Client: The target is a J domain-containing protein from Bacteroidota.

Target sequence: MAPWVKGSWFRTEHRPLRPEKPKVMKEIAESRALLGATADLSLKELNGLYKGLMKQHHPDRFTDEAGRAAAEAMSQRIIAAYKLLEGLHPETRAARAEEFERTLSSGIAGWQYKGRVLSLSFGDGSEHAFVGVPANTYNKFVAADATARFVRRHLIGAFPQRRVSSAVAA

Starting minibinder: SSLDDLKDGAKYYVEYLKEEYEEAKKNGDVPIAKYLFKERINAFAEAYLDGSDSEDEKSKIKDKMLEELKKYVEENQ

Every structure and binding outcome here comes from computation, not from experiment.

What does E39M+L49A do to the binder?

Consultant: E39, in helix 2, makes a backbone-to-backbone hydrogen bond with target G157, while loop residue L49 has no stable contact. Computed binding goes up sharply, and this design becomes the baseline. The binder shifts: M39 lies against the target's G157 to P160, A49 grazes target R15 and R116, and binder E20 hydrogen-bonds to the backbone of target V24 and M25. Methionine probably suits the largely nonpolar loop better than glutamate, though either edit could contribute.

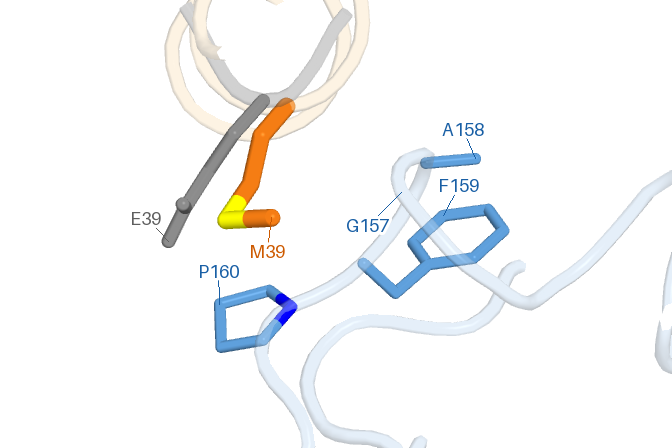
E39M beside target G157 to P160, with the old side chain gray, the new one orange and target residues blue. Each close-up shows one of several predicted models, with close polar atoms joined by dashes; the text goes by what most predictions agree on, which may be fewer bonds.

Client: How about Y16T+E46D?

Consultant: In helix 1, Y16 rests on target K21 and P22; in helix 2, E46 forms a salt bridge with target R116. The predicted effect is negative, so the baseline stays. D46 keeps the bridge, but T16 reaches only K21, and binder E20 loses its hydrogen bonds to the target backbone. Threonine may be too short to replace the ring, although the edits are not separated.

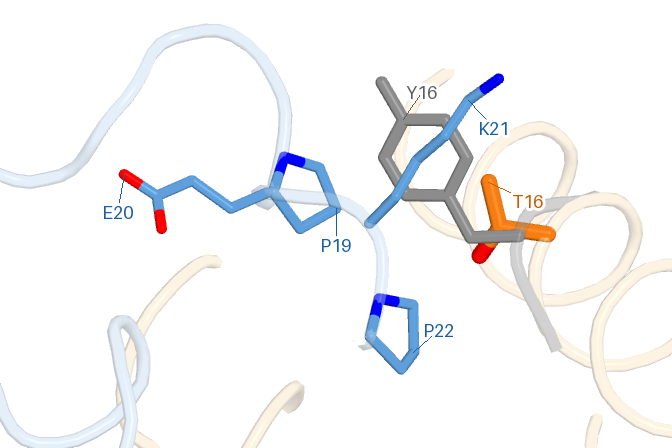
Y16T with target P19, E20, K21 and P22.

Client: What happens with N42D+F44P?

Consultant: Both sit in helix 2. N42 hydrogen-bonds to the backbone of target A158 and touches F159, while binder F44 meets target P19. Computed binding goes down steeply, and no reliable bound arrangement emerges. Proline likely disrupts the helix, and aspartate lacks asparagine's side-chain hydrogen-bond donor; either could be responsible.

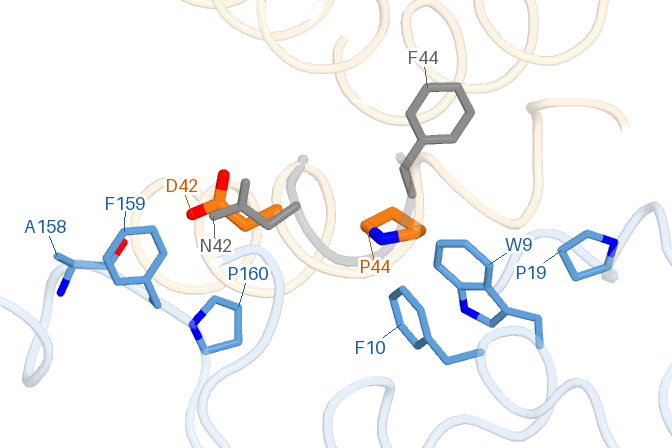
N42D+F44P among target F10, P19, A158 and F159.

Client: And Y48D+A49Q?

Consultant: Y48, at the end of helix 2, leans on target R15 and makes hydrogen bonds with it and P16. Binder A49 only brushes target R15 and R116. The predicted effect is strongly negative. The binder moves, neither new residue holds a contact, and M39 loses target F159. Removing the ring plausibly frees this end of the helix, though the glutamine may matter too.

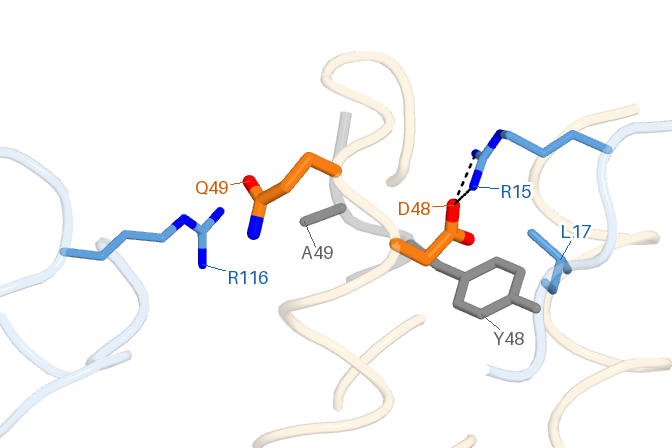
Y48D+A49Q near target R15, L17 and R116.

Client: What about D8I+K58D?

Consultant: D8, in helix 1, has no lasting contact, and K58, in helix 3, sits near the like-charged target R116. Computed binding goes far down, leaving the binder's placement uncertain. The contacts do not explain this, since an acid near arginine might have been expected to help.

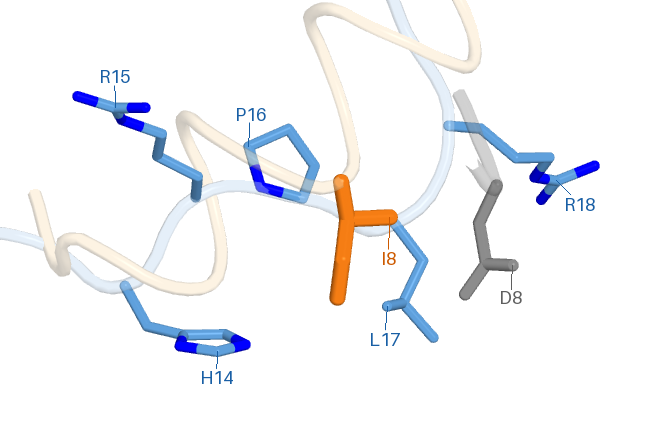
D8I beside target H14 to R18.

Client: How does Y13F+I32K fare?

Consultant: Y13, in helix 1, touches target P19, and I32, in helix 2, touches target L88. The pair has a large negative predicted effect, with no dependable model of the complex. Putting a charge against leucine is probably costly, but the missing tyrosine hydroxyl cannot be ruled out.

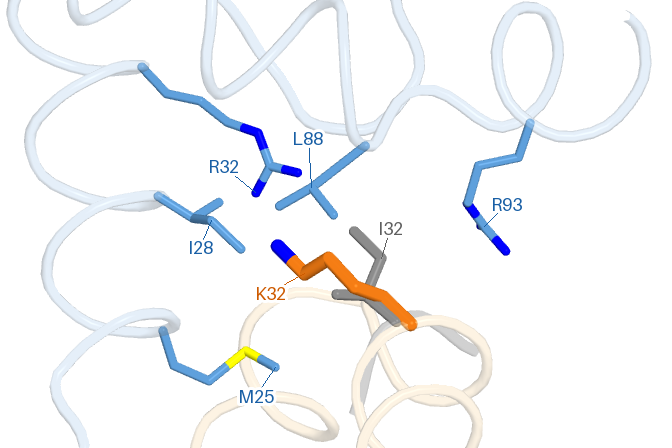
I32K among target M25, I28, R32, L88 and R93.

Client: What does Y12E do on its own?

Consultant: Y12, in helix 1, lies against target R18 and P19. Computed binding goes up, and Y12E joins the baseline. E12 just grazes target K21, which binder Y13 now contacts, while binder E19 loses its salt bridge to that lysine. An acid may suit this basic stretch of the target, but so light a contact explains the gain only partly.

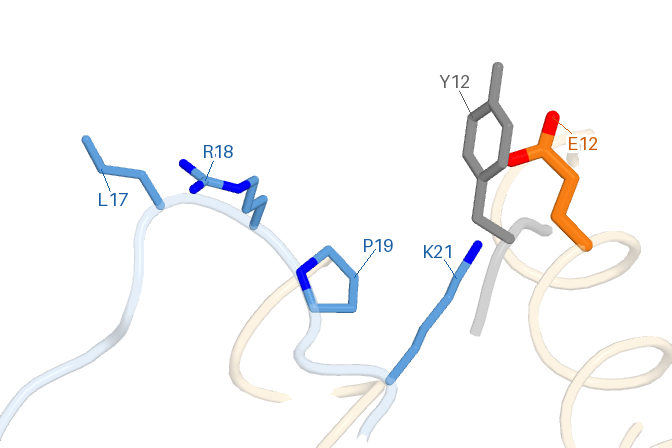
Y12E with target L17, R18, P19 and K21.

Client: And E12W+M39N?

Consultant: E12 has only that glancing contact, whereas M39 nestles against target W4 and G157 to P160. Here the predicted effect is heavily negative. W12 still only skims target K21, and N39 keeps just faint contact with target G157 and A158. The likeliest reading is that a short polar side chain cannot cover this nonpolar patch, though the tryptophan also removes a potentially useful charge.

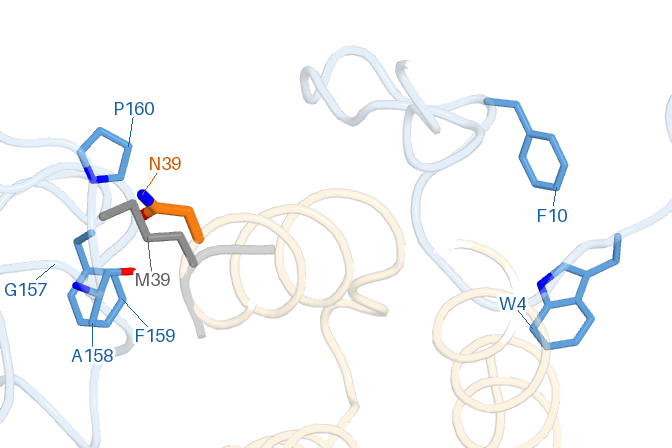
M39N among target W4, F10 and G157 to P160.

Client: What about Y16W+M39F?

Consultant: Y16 rests on target K21 and P22 and hydrogen-bonds to the P22 backbone; M39 covers the patch just described. Computed binding goes down. W16 spreads across target P19 to P22 without that hydrogen bond, and F39 keeps the loop contacts while trading target W4 for V5. Binder E20 also loses its bond to target V24. Extra bulk may disturb the hydrogen bonding, though neither edit is isolated.

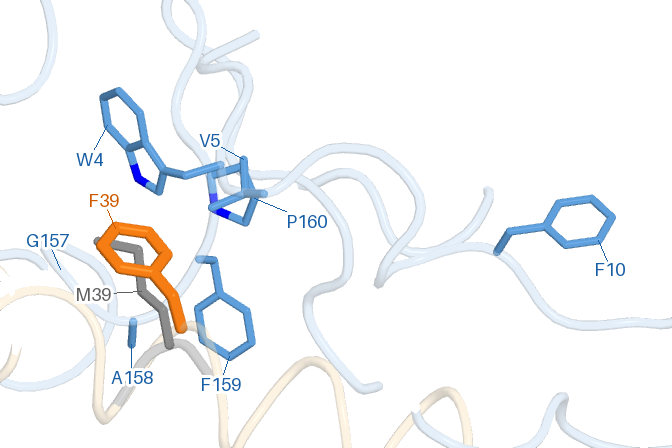
M39F with target W4, V5, F10 and G157 to P160.

Client: What comes of Y16E+K38Y?

Consultant: Y16 holds target K21 and P22, and K38, in helix 2, touches target A158. The predicted effect is negative by a wide margin, and the binder finds no convincing position. Losing the ring at 16 is a plausible cause, consistent with the design containing Y16T, but a ring at 38 could also crowd the target loop.

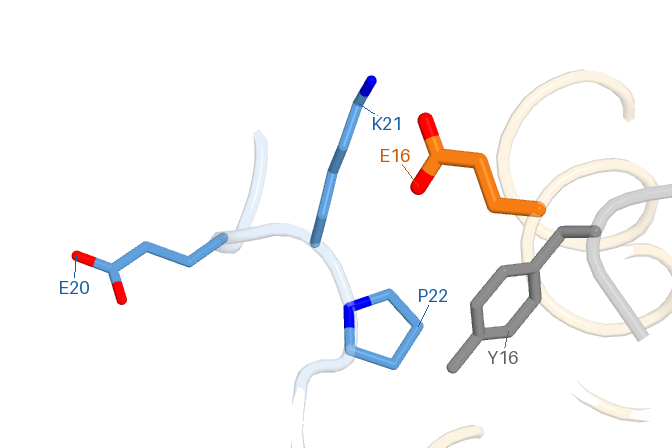
Y16E beside target E20, K21 and P22.

Client: And P31D alone?

Consultant: P31, in helix 2, makes no consistent contact with the target. With aspartate there, computed binding goes down. D31 gains a salt bridge with target R93, but binder R40 loses its hydrogen bond to target P22, and binder A33 leaves target M25. The new charge pair apparently does not repay the changes elsewhere.

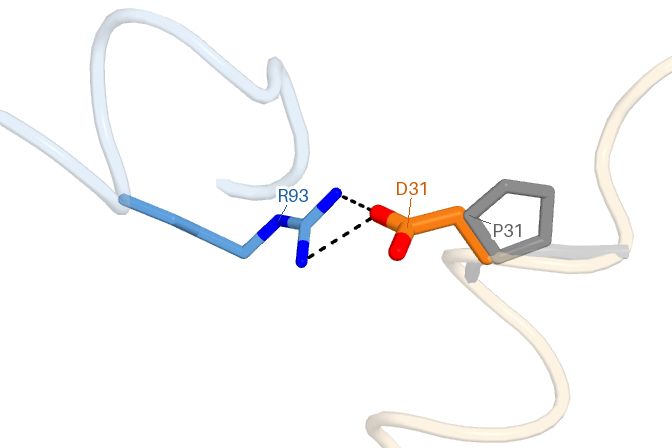
P31D next to target R93.

Client: How about E23L?

Consultant: E23, in helix 1, lies against target M25. The predicted effect is severely negative, and the complex cannot be modelled with confidence. Leucine would seem a natural partner for methionine, so the contacts offer no explanation. Perhaps this position needs a polar tip.

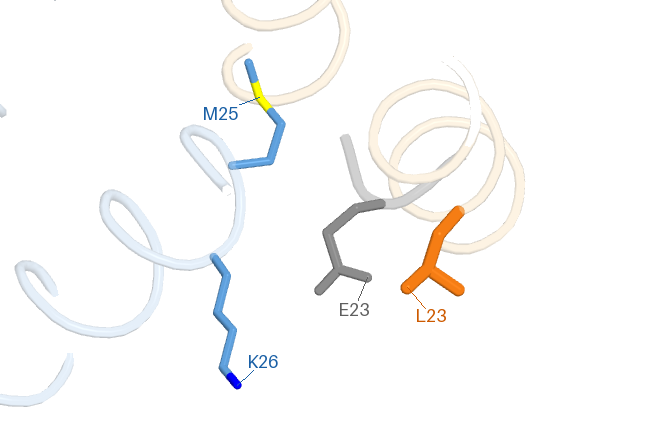
E23L beside target M25 and K26.

Client: What happens with Y13N+Y35F?

Consultant: In the baseline, Y13 touches target K21, and Y35, in helix 2, meets target L88 and R93. Computed binding goes down a long way, with no trustworthy placement. Both designs that edit Y13 remove its hydroxyl and fare badly, but each carries another edit, so the loss of Y35's hydroxyl could matter as much here.

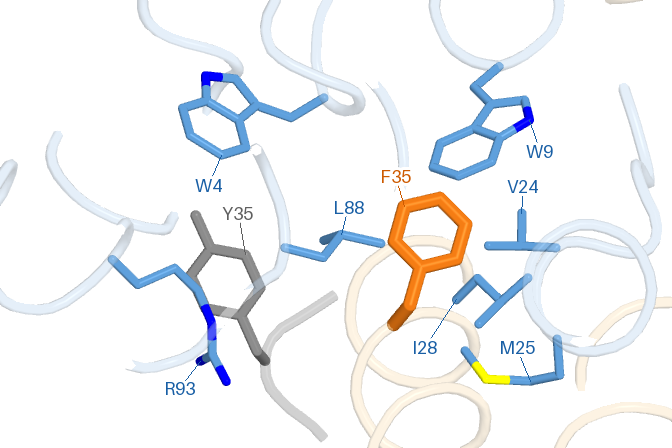
Y35F among target W4, W9, I28, L88 and R93.

Client: And Y16E+A47D?

Consultant: Y16 sits on target K21 and P22, while A47, in helix 2, tucks against target P16 and P19. The result is a large negative predicted effect, without a clear binding arrangement. Y16E again falls under suspicion, though pressing aspartate against two prolines could be costly by itself.

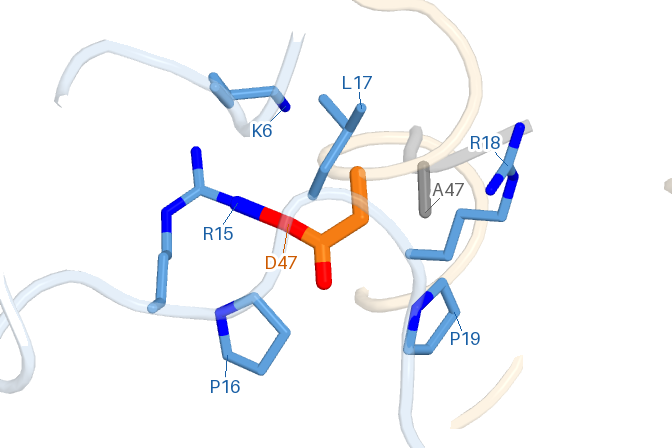
A47D near target K6 and R15 to P19.

Client: What does E23Y+D53V do?

Consultant: E23 contacts target M25, and loop residue D53 has no regular partner on the target. Computed binding goes up, so both edits enter the baseline. Y23 spans target M25 and K26, binder D29 and I32 also gain contact with M25, and V53 stays unengaged. Tyrosine offers a broad surface and, like glutamate but unlike leucine, a polar tip. That could explain the gain, although D53V may act indirectly.

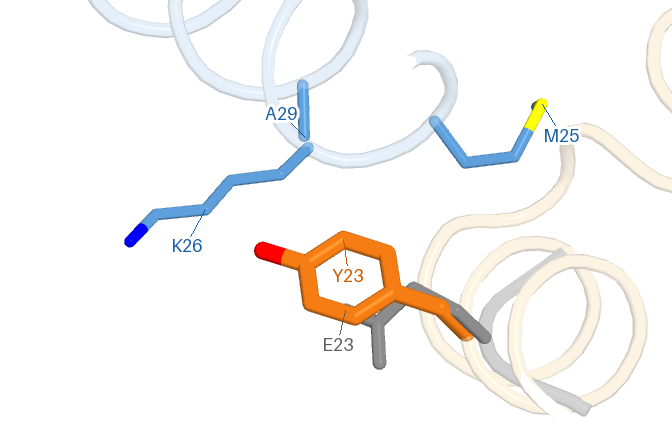
E23Y with target M25, K26 and A29.

Client: How does A43L+Y48F fare?

Consultant: In helix 2, A43 touches target F10 and Y48 touches target P16. The predicted effect is negative. L43 adds target P160 and F48 stretches along target P16 to P19, but binder Y35 and M39 lose target V5, and binder L36 exchanges target W9 for W4. The larger leucine or the missing hydroxyl may unsettle the neighboring fit.

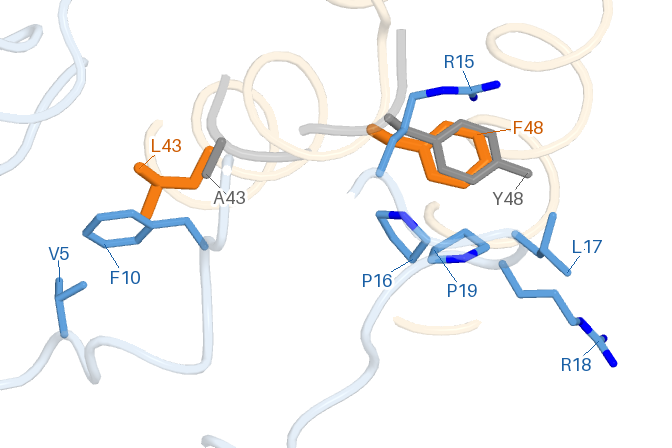
A43L+Y48F among target V5, F10 and R15 to P19.

Client: Which design ranks highest overall?

Consultant: The one carrying Y12E+E23Y+E39M+L49A+D53V. Its computed binding is far above the start's, and its interface is confidently predicted.

Its sequence: SSLDDLKDGAKEYVEYLKEEYEYAKKNGDVPIAKYLFKMRINAFAEAYADGSVSEDEKSKIKDKMLEELKKYVEENQ

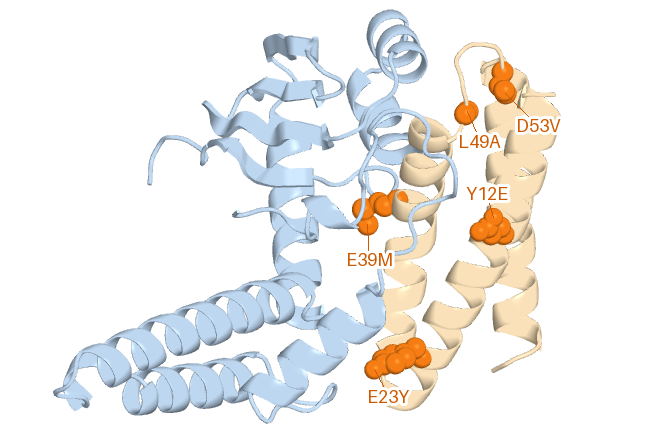
The whole final complex, with the target pale blue, the binder pale orange and side chains that differ from the start as orange spheres.

Client: What does this target want from a binder?

Consultant: On helix 2, the predictions favor a flexible nonpolar side chain at 39, where methionine meets target V5, F10 and A158 to P160. They also favor keeping the binder's N42 for hydrogen bonding to target A158, E46 for pairing with target R116, and a nonpolar I32 against target M25 and L88. The best design retains rings at binder positions 35, 44 and 48, and small residues at 43 and 47.

On helix 1, they favor an acid at 12, which ends up in a salt bridge with target K21, and tyrosines at 13, 16 and 23, covering target P19, P22 and M25 respectively. Binder Y16, E20 and R40 hydrogen-bond to the target backbone between P22 and M25.

The predictions disfavor leucine at 23, aspartate at 31, proline at 44, new charges against nonpolar surfaces, and short polar replacements at 16, 39 or 48. Much of that rests on paired edits, so individual preferences remain tentative. Added bulk or an extra salt bridge can lower computed binding when existing contacts give way.